# An antibody Fv against a carboxyltransferase domain-containing protein

The starting design was an antibody Fv set against a helix and nearby loops of a carboxyltransferase domain-containing protein from Burkholderiales. All structures and binding outcomes here were predicted computationally, not measured.

Target sequence: MNAPAVPRLHALGDAALLCELPPPATLAAQQRIWALAREAGAWPDVQEVLPGMNNLTLLFDPQQVDAGELELRVL

Starting design: VH: QVQLQQSGAELARPGASVKLSCKASGYDFIRIEFQWLKQRPGQGLEWIGAIILYTGKTKFTQKFKDKATLTADKSSTTAYMQLSSLASEDSAVYYCARTDVTDRYFEYWGQGTTLTVSS VL: QAVVTQESALTTSPGETVTLTCRSSTGAVTASNYANWVQEKPDHLFTGLIGGTSNRLPGVPARFSGSLIGDKAALIITGAQTEDEAIYFCALRIKKLWVFGGGTKLTVL

A model of the two together, with the target as the first chain:
Amino acid sequence: MNAPAVPRLHALGDAALLCELPPPATLAAQQRIWALAREAGAWPDVQEVLPGMNNLTLLFDPQQVDAGELELRVL
Amino acid sequence: QVQLQQSGAELARPGASVKLSCKASGYDFIRIEFQWLKQRPGQGLEWIGAIILYTGKTKFTQKFKDKATLTADKSSTTAYMQLSSLASEDSAVYYCARTDVTDRYFEYWGQGTTLTVSS
Amino acid sequence: QAVVTQESALTTSPGETVTLTCRSSTGAVTASNYANWVQEKPDHLFTGLIGGTSNRLPGVPARFSGSLIGDKAALIITGAQTEDEAIYFCALRIKKLWVFGGGTKLTVL
């Protein structure tokens, strides 16, 4: 069993946050992505959640929240 | 269950500066944001600004941008607020409160620091 | 520039239900404002009651609840007690900054 890998976080402009798990893409990693997607979808600061393979993109209003605050919340 | 300890009362002259502290204890501090507030006698709470301990990023109400400077020390989990160019209207009780960037609850409050500015 | 407005004072009796409100000058209060309710008792004793609009903080009695009512945040005290006599502040997060209301002095007689 693997210890949970730490996601890499990237601000994409001022209104999106990309969260990536390290390769390789595994079922366990994808399940973590889907779980985070469900959780983040309920956050008032997050407008849209876009799950992908081994990653998750959060869309938000930069007038309401900074990417850095969301980064700390994801971790 | 006292979790924020603020520095002691201050007496200052007009034009001086003072540095107040707020120490947090016993927690995972990656998500701590220290909030600073002012309460003059018989008045409500006025939000001054905040600092995220982990990043050092600050925010201020416009009124306090040139009055207050916020810093923090991760190793001691202590936040500092320096007030400059003191005047009589700066006499107040100053509070720190702790929020978490995940939920943003004003859950923990310091006991307050009284500042008296007199000539 | 945002202003948060609360009732200046309210009076209730033990056992009654009382509602305190919190209005924003910038528009309707939503979940994105993360409404907080804070109690001040004598000698500057501050206690957080409600955060995130409706979430009761640990150790807070069940008679305290929070919600959105119309365009406002609300603190509801169901079955007020004499020890609930205090000043209650609302805080709203508006454009990444916190704005506190003027506080409501609740008298319980």
């Amino acid at each position: 069993m693997n210890a949970p890998a730490v996601p890499r976080l990237h601000a994409l402009g001022d209104a999106a946050l990309l969260c990536e798990l390290p390769p390789p893409a595994t079922l366990a990693a994808q399940q973590r992505i889907w779980a985070l997607a469900r959780e983040a979808g309920a956050w008032p600061d997050v407008q849209e959640v876009l799950p992908g393979m081994n990653n998750l993109t959060l869309l938000f209003d930069p007038q309401q929240v900074d990417a850095g605050e969301l980064e700390l919340r994801v971790l | 269950q006292v979790q924020l300890q603020q520095s002691g009362a201050e007496l200052a002259r007009p034009g001086a500066s003072v540095k107040l502290s707020c120490k947090a204890s016993g927690y995972d501090f990656i998500r701590i944001e220290f909030q600073w507030l002012k309460q003059r006698p018989g008045q409500g709470l006025e939000w001054i600004g905040a600092i995220i301990l982990y990043t050092g990023k600050t925010k201020f109400t416009q009124k306090f941008k040139d009055k207050a400077t916020l810093t923090a020390d991760k190793s001691s989990t202590t936040a500092y607020m320096q007030l400059s160019s003191l005047a009589s209207e700066d006499s107040a009780v100053y509070y720190c409160a702790r929020t978490d960037v995940t939920d943003r609850y004003f859950e923990y409050w310091g006991q307050g620091t009284t500042l008296t500015v007199s000539s | 520039q945002a202003v948060v407005t609360q009732e200046s004072a309210l009076t209730t009796s033990p056992g009654e239900t009382v509602t305190l409100t919190c209005r924003s000058s910038t528009g309707a209060v939503t979940a994105s404002n993360y409404a907080n309710w804070v109690q001040e008792k004598p000698d500057h004793l501050f206690t957080g009651l409600i955060g995130g609009t409706s979430n009761r903080l640990p150790g807070v009695p069940a008679r305290f609840s929070g919600s959105l009512i119309g365009d406002k945040a609300a603190l509801i005290i169901t079955g007020a007690q004499t020890e609930d006599e205090a000043i209650y502040f609302c805080a709203l997060r508006i454009k990444k900054l916190w704005v506190f209301g003027g506080g409501t002095k609740l008298t319980v007689l």

Binder residues carry HC for the heavy chain or LC for the light chain, and unmarked residues belong to the target. Numbering is sequential along each chain.

HC Arg31, HC Tyr54 and HC Val101 gathered around Leu72 on the helix. HC Lys57, HC Lys59, HC Arg104, LC Arg93 and LC Lys96 formed salt bridges across an acidic patch of Asp45, Asp66 and Glu69. The first LC loop rested on Pro44 and Asp45. Each round mutated the best design so far, called the parent.

## The helix and the acidic patch

Round 1 paired HC I30V with HC Y54V. The isoleucine had grazed Leu72, and the tyrosine had packed against it. With both introduced, predicted affinity held about steady. Each valine kept its predecessor's contact, suggesting that an aromatic ring was optional here.

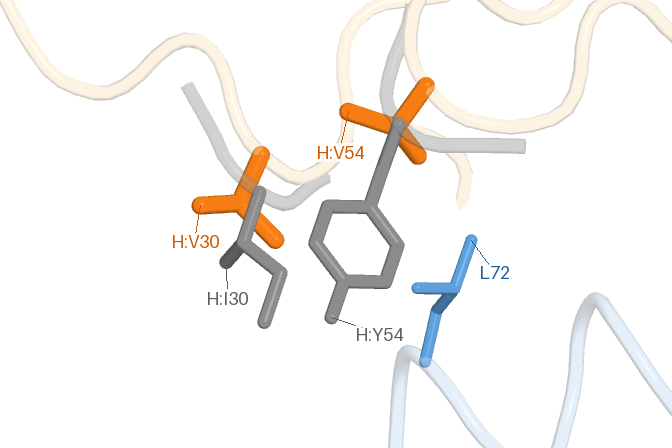
HC Y54V and HC I30V beside Leu72, with old side chains gray, new ones orange and target residues blue. Each close-up shows one of several predicted models, with close polar atoms joined by dashes; a bond that most other predictions lack is treated as absent in the text.

Round 2 made HC R104D and LC K96N. The arginine had bridged Asp45 and Glu69, while the lysine had hydrogen-bonded to the Pro62 backbone, lain along Gln63 to Val65 and paired with Asp66. Here the mutations sharply lowered predicted binding. No reliable pose emerged, plausibly because two positive charges had left an acidic surface and a negative one had arrived.

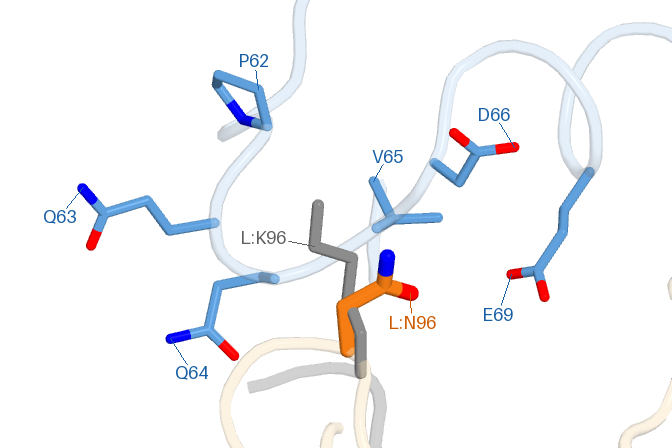
LC K96N with Pro62 to Asp66 and Glu69.

In round 3, HC K57Y replaced a salt-bridge partner of Asp66, and HC V101Q replaced a valine touching Leu72. If so mutated, the binder was expected to bind far worse. Its placement became uncertain. Losing the charge pair or putting a polar amide against leucine could each have contributed.

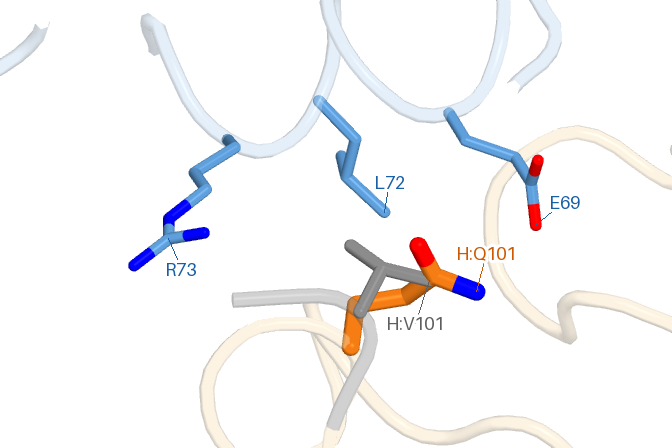
HC V101Q near Glu69, Leu72 and Arg73.

Round 4 tried HC R31K and LC A31S, at residues resting on Leu72 and Pro44 respectively. The predicted outcome was essentially no change in affinity. Both contacts became glancing, so neither seemed to contribute much.

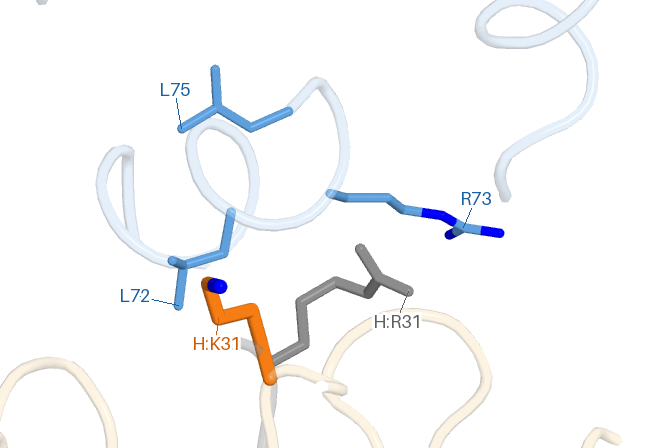
HC R31K near Leu72, Arg73 and Leu75.

## The light chain and the target's loops

Round 5 combined LC Y34N and LC R93N. The tyrosine had covered Pro44 and hydrogen-bonded to Asp45; the arginine had held Glu69 and the Gln64 backbone. Once both were changed, the modelled grip was far looser than the parent's. No convincing pose remained, and the short asparagines probably could not span the same gaps.

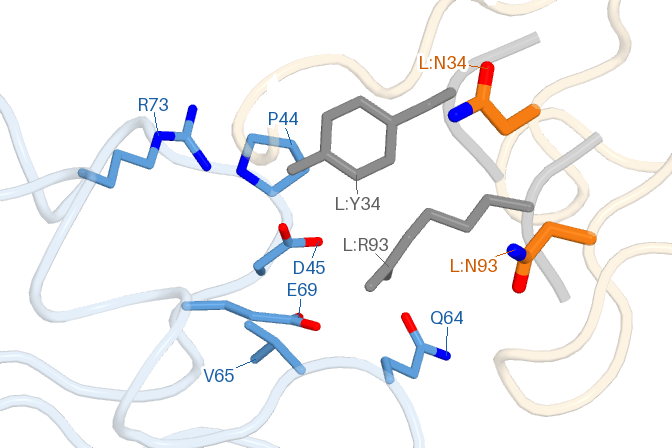
LC R93N and LC Y34N with Pro44, Asp45, Gln64 and Glu69.

Round 6 brought HC L53P, at a residue with no lasting target contact, and LC S32K, at a serine hydrogen-bonded to the Pro44 backbone. With these introduced, predicted affinity rose, and the variant became the parent. The lysine packed against Pro44, while the proline stayed off the target. Extra positive charge or a stiffer HC loop might have helped.

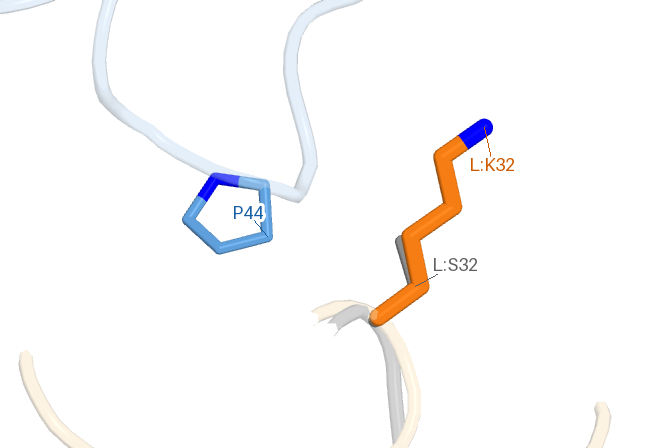
LC S32K beside Pro44.

Round 7 made LC Y34R and LC K96E, replacing the ring on Pro44 and Asp45 and the lysine along Pro62 to Asp66. Here the pair greatly lowered predicted binding. The complex could not be placed with confidence. A glutamate would likely repel Asp66, and arginine may have been a poor substitute for the flat ring.

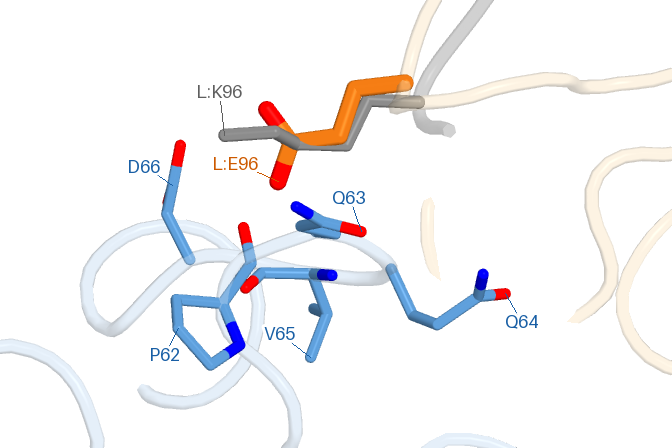
LC K96E with the target loop from Pro62 to Asp66.

Round 8 changed that same lysine with LC K96T and added HC E33K, where a glutamate sat close to the like-charged Glu69. If given both, the binder was expected to bind much worse. No dependable pose was found. Any relief of repulsion may have been outweighed by the lost loop contacts, or the new lysine may have crowded an already positive binding site.

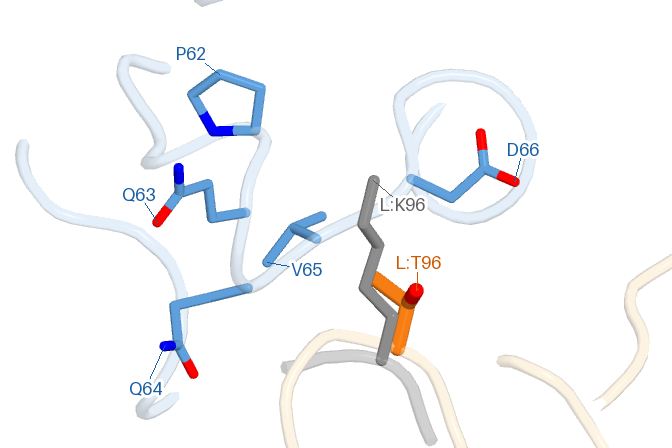
LC K96T alongside Pro62 to Asp66.

## Around Leu72 and the Asp66 loop

Round 9 introduced HC R31F, HC Y54F and HC T55L. The first two positions had packed against Leu72, which the threonine only brushed. The predicted outcome was about the same affinity, so the parent stayed. Both phenylalanines met Leu72, and the leucine reached Gly68, Glu69 and Leu72. More hydrophobic contact apparently added little here.

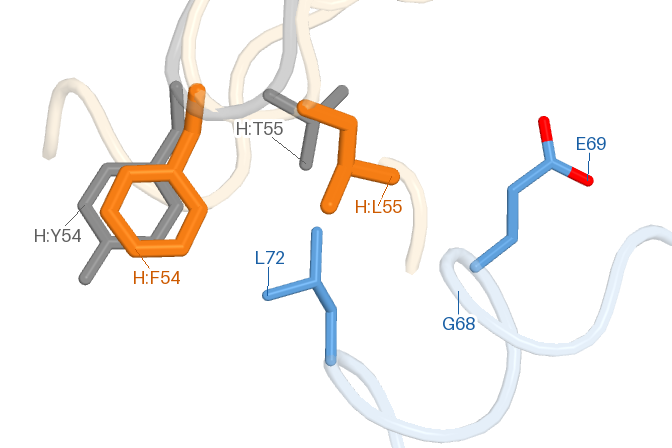
HC T55L and HC Y54F with Gly68, Glu69 and Leu72.

Round 10 combined HC I30D at the fringe of Leu72, LC Y34E over Pro44 and Asp45, and LC K96R along the Asp66 loop. Once these were made, the computed grip was far weaker than the parent's. The pose was unresolved. A carboxylate facing Asp45 was a likely culprit, though the other mutations could not be cleared.

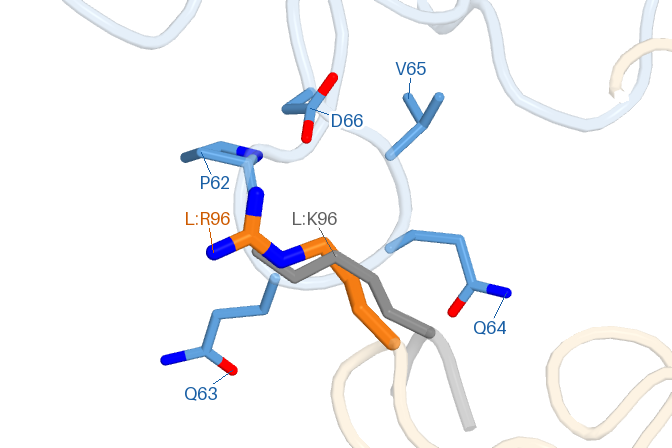
LC K96R with Pro62 to Asp66.

Round 11 made HC I30P and HC R31E, at residues that had respectively skimmed and pressed on Leu72. With both introduced, predicted affinity fell steeply. There was no trustworthy pose to inspect. Proline may have distorted the loop, and the charge reversal may have suited the acidic target poorly.

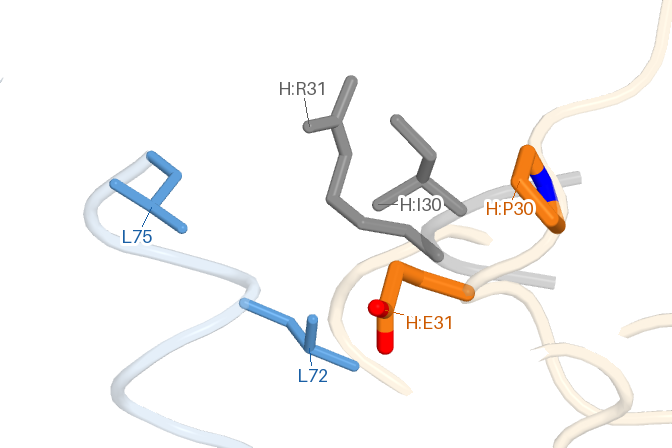
HC R31E and HC I30P laid onto the parent's pose, near Leu72 and Leu75.

Round 12 replaced two Leu72 contacts through HC R31M and HC Y54W. Here the mutations lowered predicted binding. Methionine kept the packing, but tryptophan hardly reached Leu72, suggesting that its bulky ring fitted poorly where valine and phenylalanine had been accommodated.

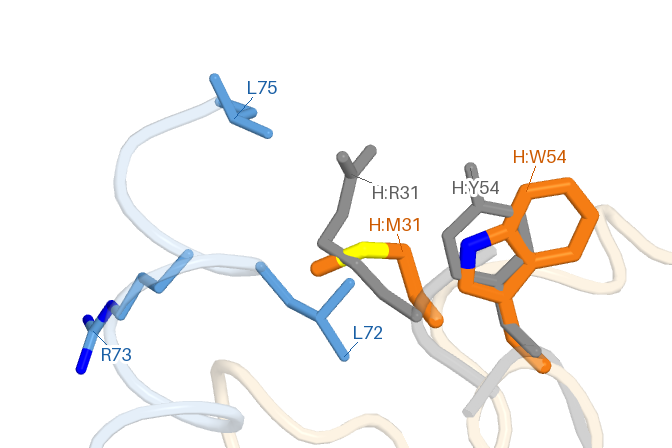
HC R31M and HC Y54W near Leu72, Arg73 and Leu75.

## The neighborhood of Glu69 and Arg73

Round 13 made HC K59H, HC R104M and LC K96Y, at residues that together formed salt bridges to Asp45, Asp66 and Glu69. If all three were made, the binder was expected to bind worse. Their bridges vanished, though the tyrosine still lay along Gln63 to Val65. HC Thr102 and LC Arg93 also lost hydrogen bonds. Packing apparently could not replace charge pairing.

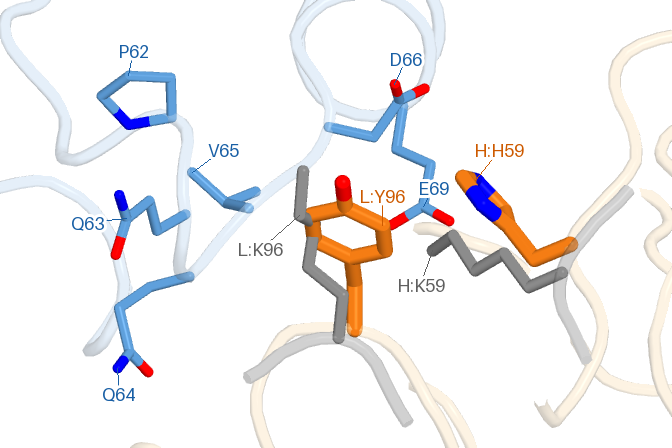
LC K96Y and HC K59H with Pro62 to Asp66 and Glu69.

Round 14 tried HC E33M, at the glutamate near Glu69, and LC K32R, at the lysine on Pro44. The predicted outcome was a loss of affinity. Methionine grazed Glu69, while arginine kept the Pro44 packing and added a hydrogen bond to its backbone. These seemingly favorable contacts did not explain the loss.

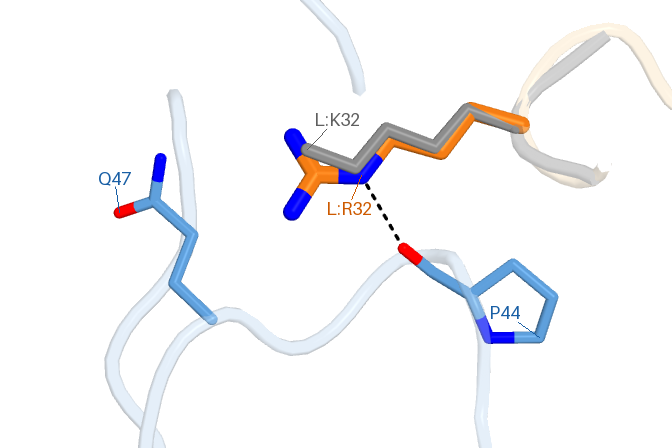
LC K32R near Pro44 and Gln47.

Round 15 paired HC V101I, at the valine on Leu72, with LC R93Y, at the arginine holding Glu69 and the Gln64 backbone. Once both were made, the predicted grip was tighter, and this design became the parent. Isoleucine packed against Glu69 and Leu72 and made a backbone hydrogen bond to Arg73, as HC Thr102 lost its own. HC Arg31 also engaged Arg73, and HC Thr102 reached Trp43. The tyrosine only brushed Gln64 and Glu69, and LC Lys32 left Pro44. A closer fit on the helix may have outweighed the lost salt bridge, but neither mutation was tested alone.

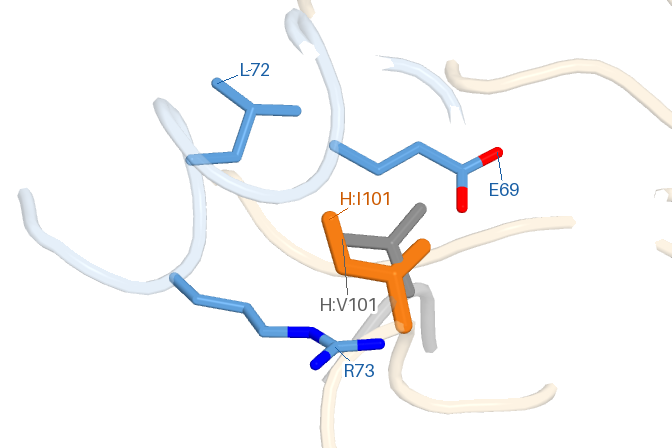
HC V101I with Glu69, Leu72 and Arg73.

## The heavy-chain loops

Round 16 made HC D28V, HC D103T and HC Y105E, all at positions without persistent target contact. With these introduced, predicted affinity rose, and all three were carried forward. The new residues also stayed off the target. Elsewhere, HC Ile30 settled on Leu72 and LC Lys95 gained a backbone hydrogen bond to Gln64, while HC Arg31 lost its bond to Arg73. The benefit was probably indirect, through loop shape or reduced net negative charge.

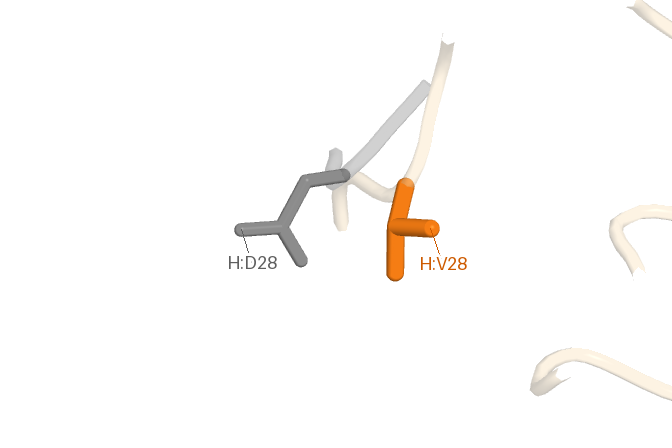
HC D28V, with no target residue close enough to be drawn.

Round 17 combined HC T102V, at the threonine against Trp43 and Arg73, with HC R104H, at the arginine bridging Asp45 and Glu69. Here predicted binding dropped sharply. Valine preserved the packing, but histidine made only faint contact with Glu69 and Arg73, and HC Ile30 and HC Arg31 slipped off Leu72. The missing salt bridges were the likeliest cause, since histidine is shorter and mostly neutral.

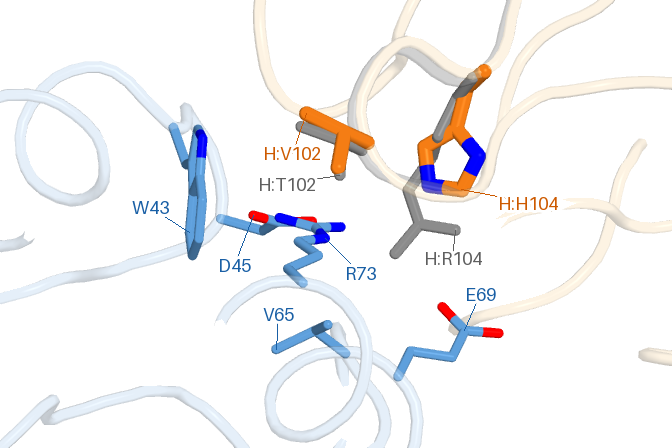
HC R104H and HC T102V with Trp43, Asp45, Glu69 and Arg73.

Round 18 made HC I30V, HC Y54W and HC I101R. All three old residues had touched Leu72, with HC Ile30 also meeting Leu75 and HC Ile101 meeting Glu69 and Arg73. If so changed, the binder was expected to bind worse. Arginine gained a salt bridge to Glu69 but lost the backbone bond to Arg73. Valine no longer reached Leu75, tryptophan had no stable contact, and HC Ile52 and HC Thr55 left Leu72. The new charge pair seemingly could not offset the thinner packing.

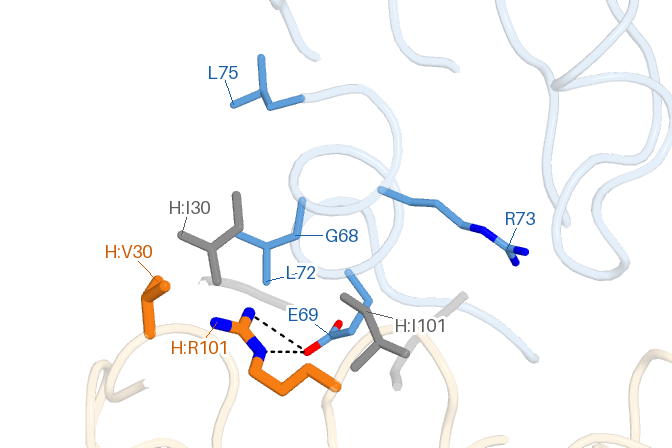
HC I101R and HC I30V with Glu69, Leu72, Arg73 and Leu75.

## What this target wants from a binder

The best design came from round 16 and was predicted to bind far better than the start, with a confidently modelled interface. It carried HC D28V, L53P, V101I, D103T and Y105E, plus LC S32K and R93Y.

Final design: VH: QVQLQQSGAELARPGASVKLSCKASGYVFIRIEFQWLKQRPGQGLEWIGAIIPYTGKTKFTQKFKDKATLTADKSSTTAYMQLSSLASEDSAVYYCARTDITTREFEYWGQGTTLTVSS VL: QAVVTQESALTTSPGETVTLTCRSSTGAVTAKNYANWVQEKPDHLFTGLIGGTSNRLPGVPARFSGSLIGDKAALIITGAQTEDEAIYFCALYIKKLWVFGGGTKLTVL

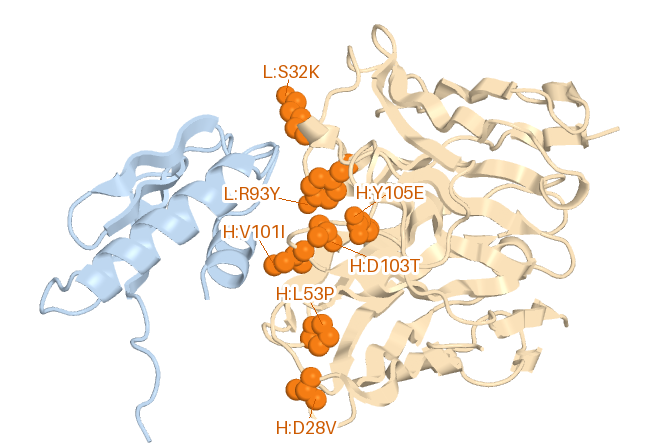
The final complex, with the target pale blue, the binder pale orange and side chains that differ from the start as orange spheres.

The predictions favored long, positive side chains facing the acidic patch: HC Arg104 for Asp45 and Glu69, HC Lys59 for Glu69, and HC Lys57 and LC Lys96 for Asp66. They also favored keeping LC Tyr34 over Pro44 and Asp45. Every variant that altered one of these lost predicted affinity, though always alongside other mutations. The salt bridge from LC position 93, by contrast, could be given up.

Around Leu72, the predictions favored moderately sized hydrophobic side chains, with isoleucine at HC 101 in the best design and tyrosine, phenylalanine or valine at HC 54. They also rewarded some loop changes outside direct contact. They disfavored variants with tryptophan at HC 54, glutamine or arginine at HC 101, or new acidic residues facing the target, and neither variant that replaced HC Glu33 improved on its parent, despite that residue's closeness to Glu69.